# Designing a minibinder for a Pseudomonas helix-turn-helix protein

The target is a helix-turn-helix protein from Pseudomonas.

Target sequence: MNEFFPIECADSLHAIGALVKSRRLQNRQRQKDLAASLTISERTVRKIEAGDPSVELRSFMLVLWQLGLTQEVFQSRQQIEASSLASVQAPRKARVRLAGAKGDF

Starting binder: SDEEVREMINSLKDKAYEKVSKADSLEQALSYVLGYKMILKAWAAVAYANGDYEKFKEAFEDVFEALNKLEKKVKEMIAAANQ

Backbone model:
């Protein structure tokens, strides 16, 4: 079932690994510091940053949670693009109007 | 525990709804949905590699369906705005 699913997911795992490394470095942490803070092995941190799926699922989820990537993954991308916030570009012409909207988002 | 993992998977749906509802633009809303799908796909890849996917399949499928619906809705709003 879904042979392409693992392939597509592998691309996402590599992208997430890069974000994990970027956020860790932003926090001025060595891999061993992050590992110690979560009581996981340094090897697990290295595998996660490399996009290697051979890690314990809960440990992977905790790393993402600890680094705020489950809530702020776009903040990291926004921060890459936000180096241009000081040179304000024209905003997109439409804003999301989700207040008062009905239905499942 | 397995319950904790299911709760974390399911909570991603709620976080996605919250971020999308507070987005400053339709493009940002779409970026949020795609980012949460990327996270969920990464979690699913690890679960698949560990042989744990079947154990959490219902939770994964529920959240993937919700994010796919949300993505469709946001894309429809973008299309309508560009008329």

Every structure and outcome here is a computed prediction, not a laboratory measurement.

1. Problem: Does changing Leu34 to His and Val46 to Gly weaken the starting binder? Leu34 has no stable contact, while Val46, also on helix 2, sits among target Leu13, Pro53, Val55, Leu57 and Phe60. Solution: Yes, predicted binding is far weaker, with no reliable pose. Glycine probably leaves a hydrophobic pocket empty, though His34 may share the blame.

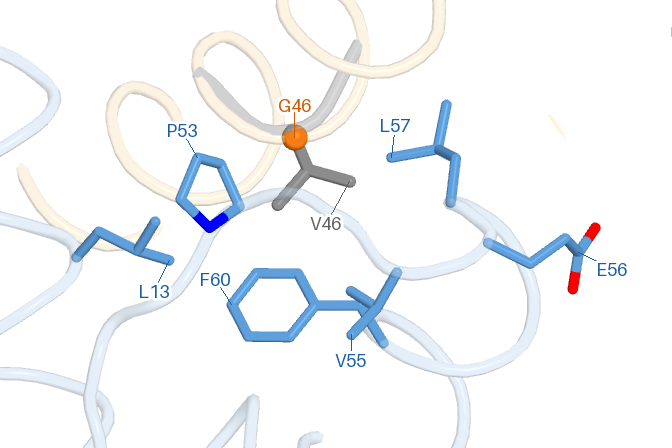
Val46 to Gly, overlaid on the earlier pose, with old in gray, new in orange and target residues including Pro53, Val55 and Phe60 in blue. Each close-up shows one of several predicted models, with close polar atoms joined by dashes; only those that persist from model to model count as bonds in the text.

2. Problem: How does Val5 to Ile affect affinity? On the binder's helix 1, Val5 touches target Leu57 and Met61. Solution: Predicted affinity increases, and this design becomes the current lead. Ile5 keeps both contacts and adds target Arg58, although binder Val46 loses target Leu13. The extra carbon probably covers this mostly nonpolar patch more fully.

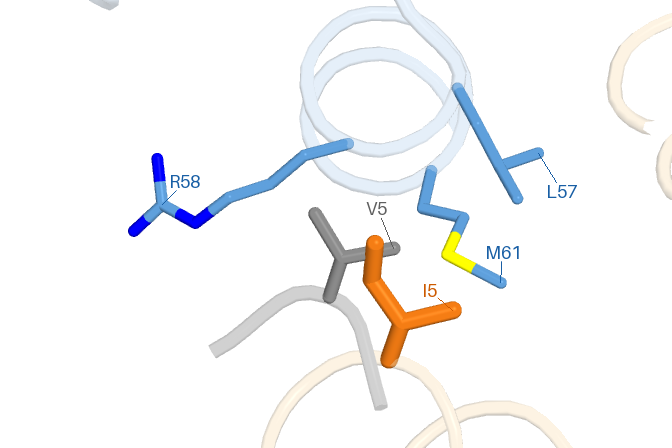
Val5 to Ile beside target Leu57, Arg58 and Met61.

3. Problem: Is a design with Met8 to His and Lys15 to Tyr a poorer binder than the current lead? On helix 1, Met8 rests on target Met61, and Lys15 grazes target Thr70 and Gln71. Solution: Yes, it is predicted to be much poorer and cannot be placed confidently. Polar histidine may be a bad partner for methionine, but neither replacement is tested alone.

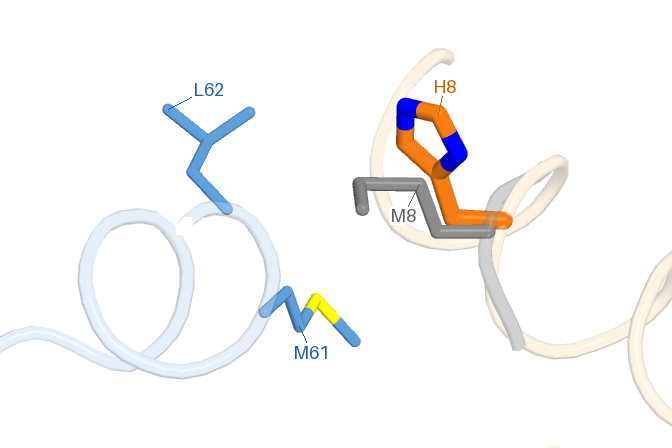
Met8 to His, overlaid on the earlier pose, near target Met61 and Leu62.

4. Problem: Does the binder hold less well with Trp43 to Tyr and Lys73 to Glu? Trp43 on helix 2 contacts target Phe60, Met61, Leu64 and Thr70; Lys73 on helix 3 has no lasting partner. Solution: No, it is predicted to bind better, and both replacements enter the current lead. Tyr43 keeps target Phe60 and Met61, while Glu73 stays unengaged. The pose shifts, bringing binder Ile39 onto target Thr70 and binder Val46 back onto target Leu13. The smaller ring may let helix 2 settle better, though the charge reversal could contribute.

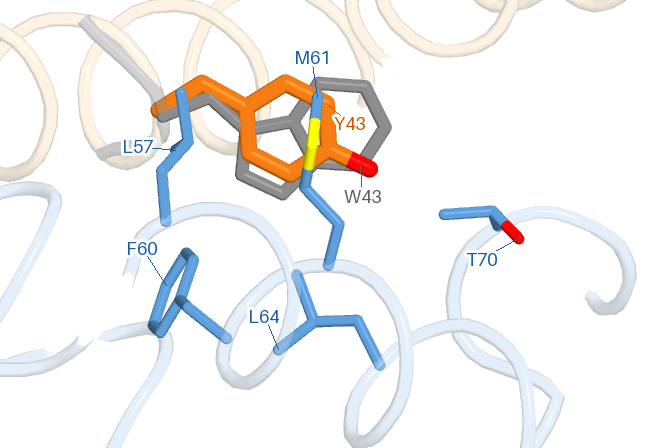
Trp43 to Tyr among target Phe60, Met61, Leu64 and Thr70.

5. Problem: What do Leu12 to His and Glu71 to Trp do to the binder's affinity? Leu12 on helix 1 brushes target Thr70, and Glu71 on helix 3 makes no regular contact. Solution: Predicted affinity falls sharply, and no trustworthy pose emerges. Such sparse contacts do not explain the loss; the binder's own helix packing may be disturbed.

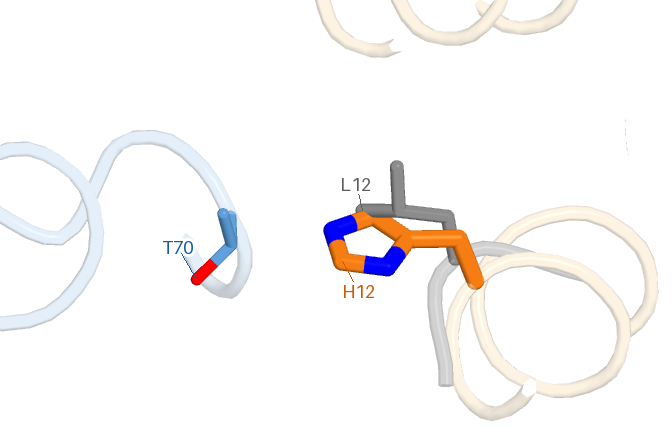
Leu12 to His, overlaid on the earlier pose, near target Thr70.

6. Problem: Do Ile5 to Val and Tyr43 to Phe make a poorer binder? Ile5 meets target Leu57 and Met61, and Tyr43 meets target Phe60 and Met61. Solution: Yes, a far poorer one in the prediction. Those contacts survive and Phe43 adds target Leu64, but binder Ile39 and Val46 lose target Thr70 and Pro53, respectively. Undoing the gain from design 2 probably costs something, and removing the tyrosine hydroxyl may also matter.

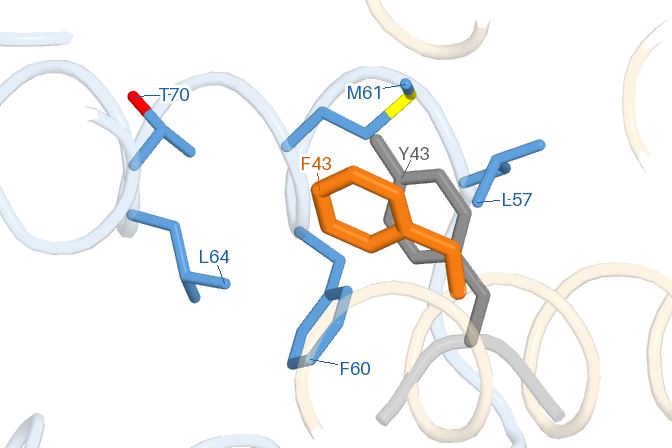
Tyr43 to Phe beside target Phe60, Met61 and Leu64.

7. Problem: Does a design with Ile5 to Tyr and Ile9 to Val bind less well? Ile5 lies against target Leu57 and Met61, while Ile9, one turn along, only skims that methionine. Solution: Yes, predicted binding is much weaker, with no dependable placement. Tyrosine may be too large for a site that accepts valine and isoleucine, although trimming position 9 could also hurt.

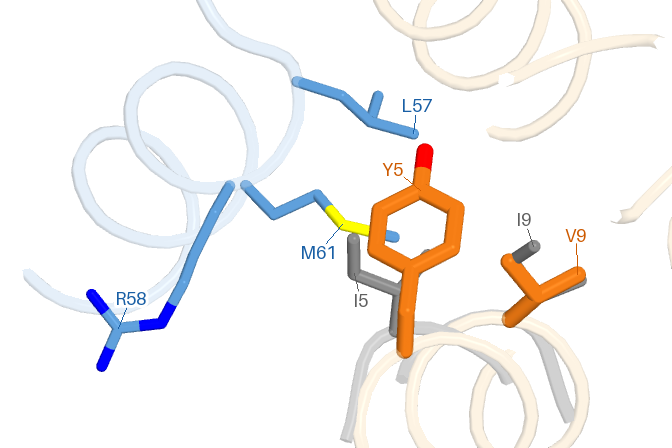
Ile5 to Tyr and Ile9 to Val, overlaid on the earlier pose, near target Leu57, Arg58 and Met61.

8. Problem: How does affinity respond to Ala42 to Trp? This small residue on the binder's helix 2 nestles against target Leu13, Ile16 and Phe60. Solution: Computed affinity drops steeply, and the pose becomes uncertain. Alanine probably marks a place where the proteins approach closely, leaving no room for tryptophan's double ring.

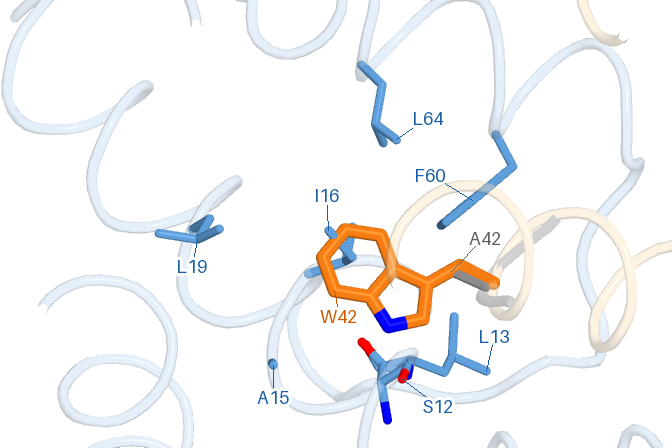
Ala42 to Trp, overlaid on the earlier pose, among target Leu13, Ile16 and Phe60.

9. Problem: Is the binder poorer with Asn50 to Gln and Lys75 to Glu? Asn50 on helix 2 hydrogen-bonds to the backbone of target Val55; Lys75 on helix 3 has no settled contact. Solution: No, it is predicted to be about equivalent, and the current lead stays. Gln50 leans on target Ser54 and Val55, perhaps offsetting the lost hydrogen bond, while Glu75 finds no partner.

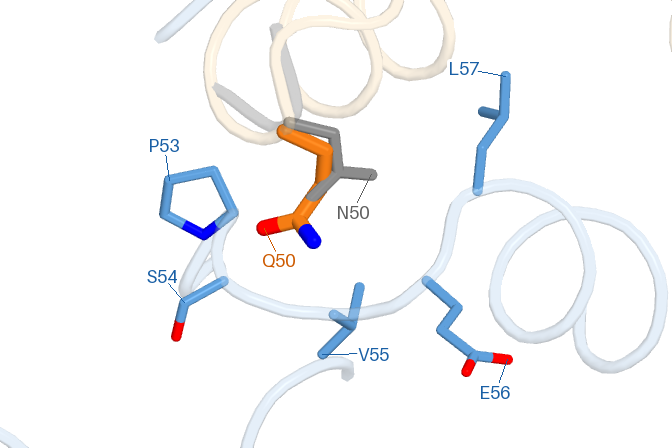
Asn50 to Gln beside target Pro53, Ser54 and Val55.

10. Problem: Do Leu34 to Tyr and Ala42 to Tyr weaken the binder? Leu34 lacks a consistent contact, whereas Ala42 fits against target Leu13, Ile16 and Phe60. Solution: Yes, modelled binding is far weaker, without a convincing pose. A second large ring at position 42 supports the idea of crowding, though Tyr34 may do its own damage.

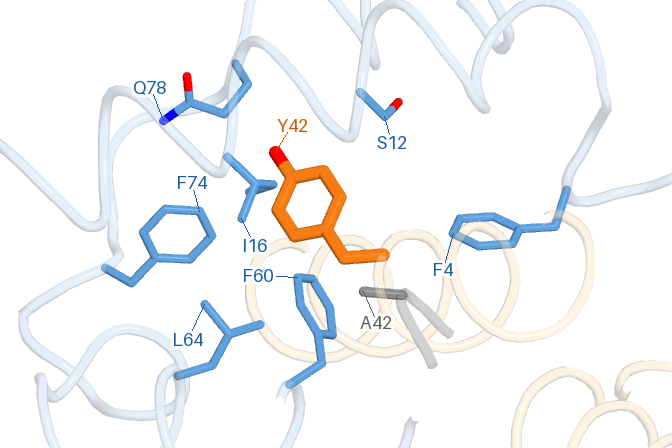
Ala42 to Tyr with target Ser12, Ile16, Phe60 and Leu64.

11. Problem: What is the effect of Met38 to Ser on affinity? Met38 extends from the binder's helix 2 across target Ser12, Ala15 and Ile16. Solution: Predicted affinity decreases greatly. Ser38 touches target Phe74 instead, the binder moves, and its Lys41 loses target Ser12. A short polar side chain probably cannot cover the surface that long, flexible methionine buries.

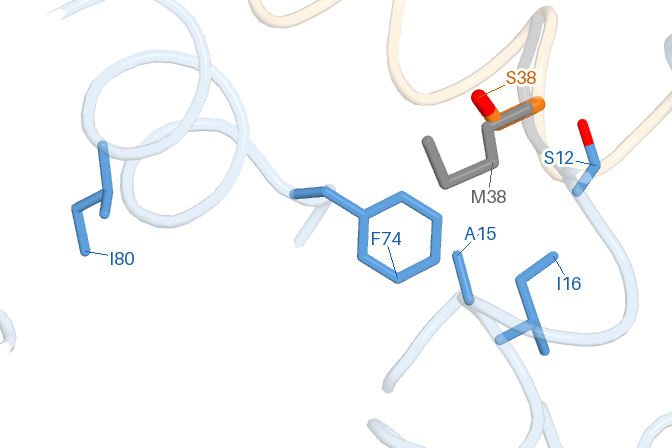
Met38 to Ser near target Ser12, Ala15, Ile16 and Phe74.

12. Problem: Is a design with Ile39 to Glu and Glu71 to Ile a poorer binder? Ile39 on helix 2 contacts target Thr70 and Phe74; Glu71 has no steady partner. Solution: Yes, it is predicted to be far poorer. Glu39 keeps both contacts and hydrogen-bonds to target Trp65, while Ile71 stays unengaged. However, the pose changes and binder Tyr36 loses its hydrogen bond to target Thr70. Burying a charge may cost more than the new bond repays, though Ile71 could also contribute.

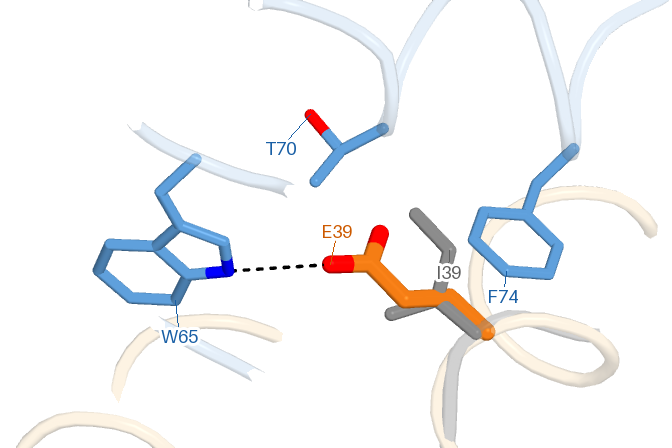
Ile39 to Glu near target Trp65, Thr70 and Phe74, with the old binder overlaid on the new pose.

13. Problem: Does the binder hold less well with Leu34 to Met and Tyr36 to Glu? Leu34 makes no stable contact, while Tyr36 on helix 2 hydrogen-bonds to the backbone of target Thr70. Solution: Yes, it is predicted to bind less well. The pose moves, and neither new residue engages the target consistently. Losing the tyrosine's bond is a plausible cause, but Met34 cannot be excluded.

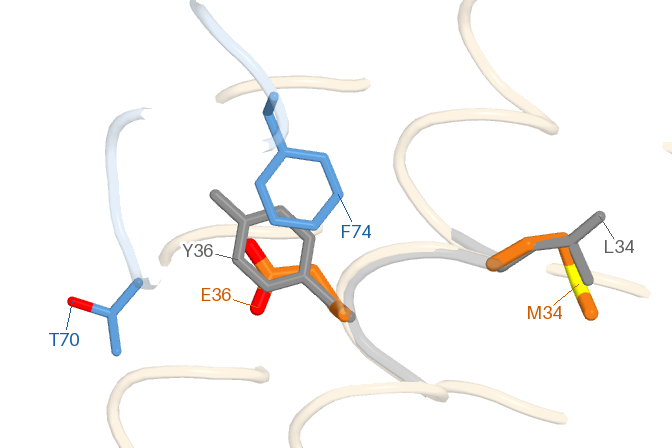
Tyr36 to Glu and Leu34 to Met with target Thr70 and Phe74, the old binder overlaid on the new pose.

14. Problem: How do Lys19 to Arg and Lys41 to Ser affect the binder's affinity? Lys19 on helix 1 just reaches target Gln71, and Lys41 on helix 2 lies along target Cys9 and Ser12. Solution: Expected affinity falls a long way, with no reliable pose. Since arginine preserves the charge, the likelier cause is losing Lys41's long, charged side chain, though the two effects are not separated.

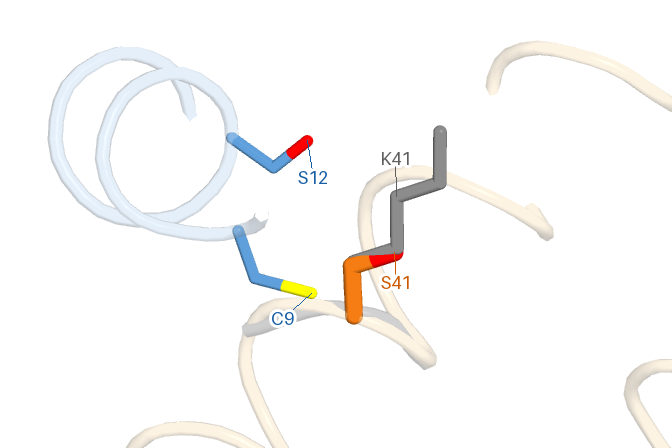
Lys41 to Ser, overlaid on the earlier pose, beside target Cys9 and Ser12.

15. Problem: Does Leu34 to Phe alone make a poorer binder? In the current lead, Leu34 has no persistent target contact. Solution: Yes, the prediction is much poorer. Phe34 finds no partner either, but the binder repositions: its Lys41 loses target Cys9 and Ser12, and its Ala42 loses target Leu13. The ring may indirectly disturb how helix 2 sits, so position 34 could also have mattered in designs 1 and 10.

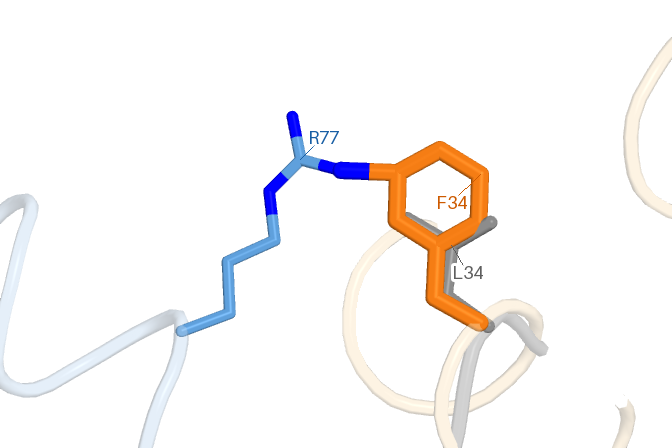
Leu34 to Phe with target Arg77, the old binder overlaid on the new pose.

16. Problem: Does a design with Lys15 to Phe and Gln28 to Glu bind less well? Lys15 currently contacts target Gln71, and Gln28 on helix 2 grazes target Gln75. Solution: No, predicted binding improves, and both replacements join the current lead. Phe15 covers target Thr70 and Gln71, while Glu28 has no regular contact. In the shifted pose, binder Tyr17, Val20 and Leu26 gain target Phe105, Leu98 and Val96, respectively. The ring's broad face may drive the improvement, though Glu28 could help.

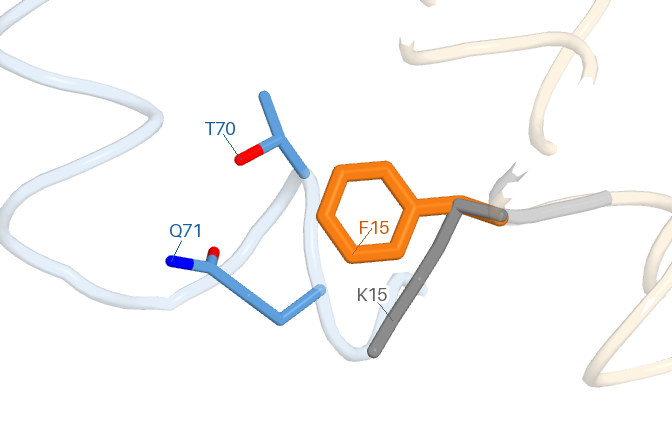
Lys15 to Phe beside target Thr70 and Gln71, with the old binder overlaid on the new pose.

17. Problem: What does Phe15 to Met do to affinity? The binder's ring spans target Thr70 and Gln71. Solution: Predicted affinity decreases. Met15 only brushes target Thr70, the pose shifts, and binder Leu12, Tyr17 and Val20 lose target Thr70, Phe105 and Leu98, respectively. This suggests that phenylalanine's flat, rigid shape matters beyond being hydrophobic.

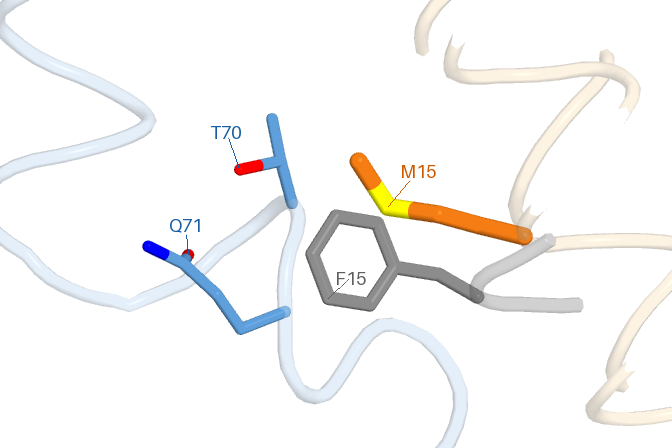
Phe15 to Met beside target Thr70 and Gln71.

18. Problem: Is the binder poorer with Leu34 to Val? In the current lead's pose, Leu34 now touches target Leu85. Solution: No, it is predicted to be roughly equivalent, and leucine is kept. Val34 gives up that contact, while others come and go elsewhere. The contact seems dispensable, and a compact aliphatic side chain appears easier to accommodate here than a ring.

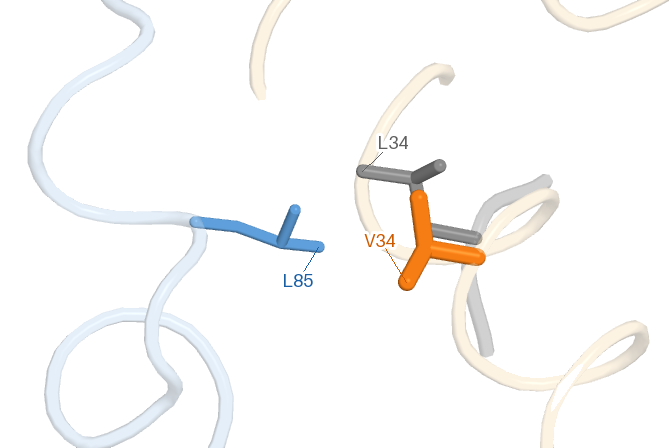
Leu34 to Val near target Leu85.

19. Problem: Do Glu27 to Leu and Asn50 to Asp weaken the binder? Glu27 on helix 2 forms a salt bridge with target Arg77 and touches target Pro91; Asn50 hydrogen-bonds to the backbone of target Val55. Solution: Yes, predicted binding is far weaker. In an altered pose, Leu27 meets target Val88 and Asp50 scarcely reaches target Val55. Binder Lys19 also loses its salt bridge to target Glu72. Leucine cannot pair with a charge, and aspartate lacks asparagine's hydrogen-bond donor, so either or both may be responsible.

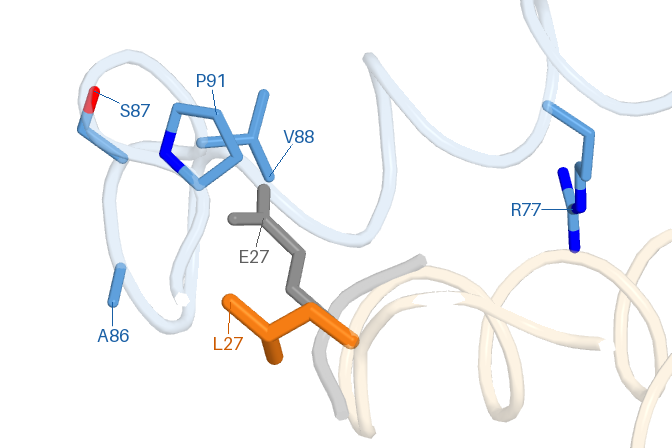
Glu27 to Leu among target Arg77, Val88 and Pro91.

The best overall is design 16, which carries Val5 to Ile, Lys15 to Phe, Gln28 to Glu, Trp43 to Tyr and Lys73 to Glu. It is predicted to bind far better than the starting binder, with a confidently modelled interface.

Final binder: SDEEIREMINSLKDFAYEKVSKADSLEEALSYVLGYKMILKAYAAVAYANGDYEKFKEAFEDVFEALNKLEKEVKEMIAAANQ

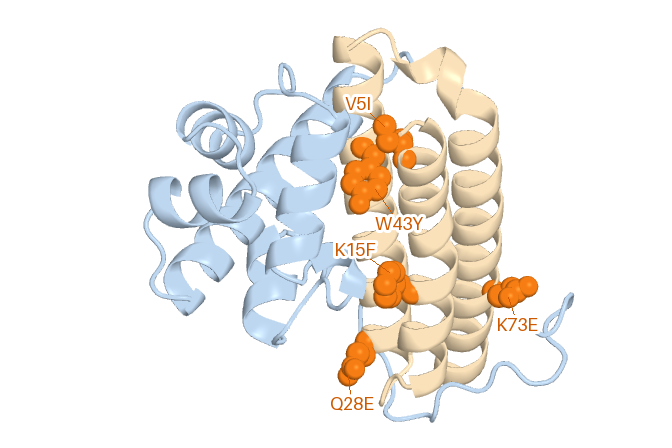
The final complex, with the target pale blue, the binder pale orange and side chains that differ from the start as orange spheres.

The predictions favor a binder whose helix 2 fits closely against the hydrophobic face around target Leu13, Ile16 and Phe60. On the binder, that means a long nonpolar Met38, branched Ile39 and Val46, a small Ala42, and tyrosine at position 43. On helix 1, they favor Ile5 and Met8 against target Met61, and Phe15 over target Thr70 and Gln71. Single replacements support the choices at positions 5, 15, 38 and 42; the others rest on paired changes.

Around this core, the favored design keeps polar anchors. Binder Tyr36 and Asn50 hydrogen-bond to the target's backbone, although glutamine appears tolerated at 50. Binder Glu4, Lys19, Glu27 and Lys41 pair with target Arg58, Glu72, Arg77 and Glu8, respectively.

The predictions argue against rings at binder positions 34 and 42 and against serine at 38. Less certainly, they discourage a bulky ring at 5, histidine at 8 or 12, a negative charge at 39, glycine at 46, and stripping away the polar anchors.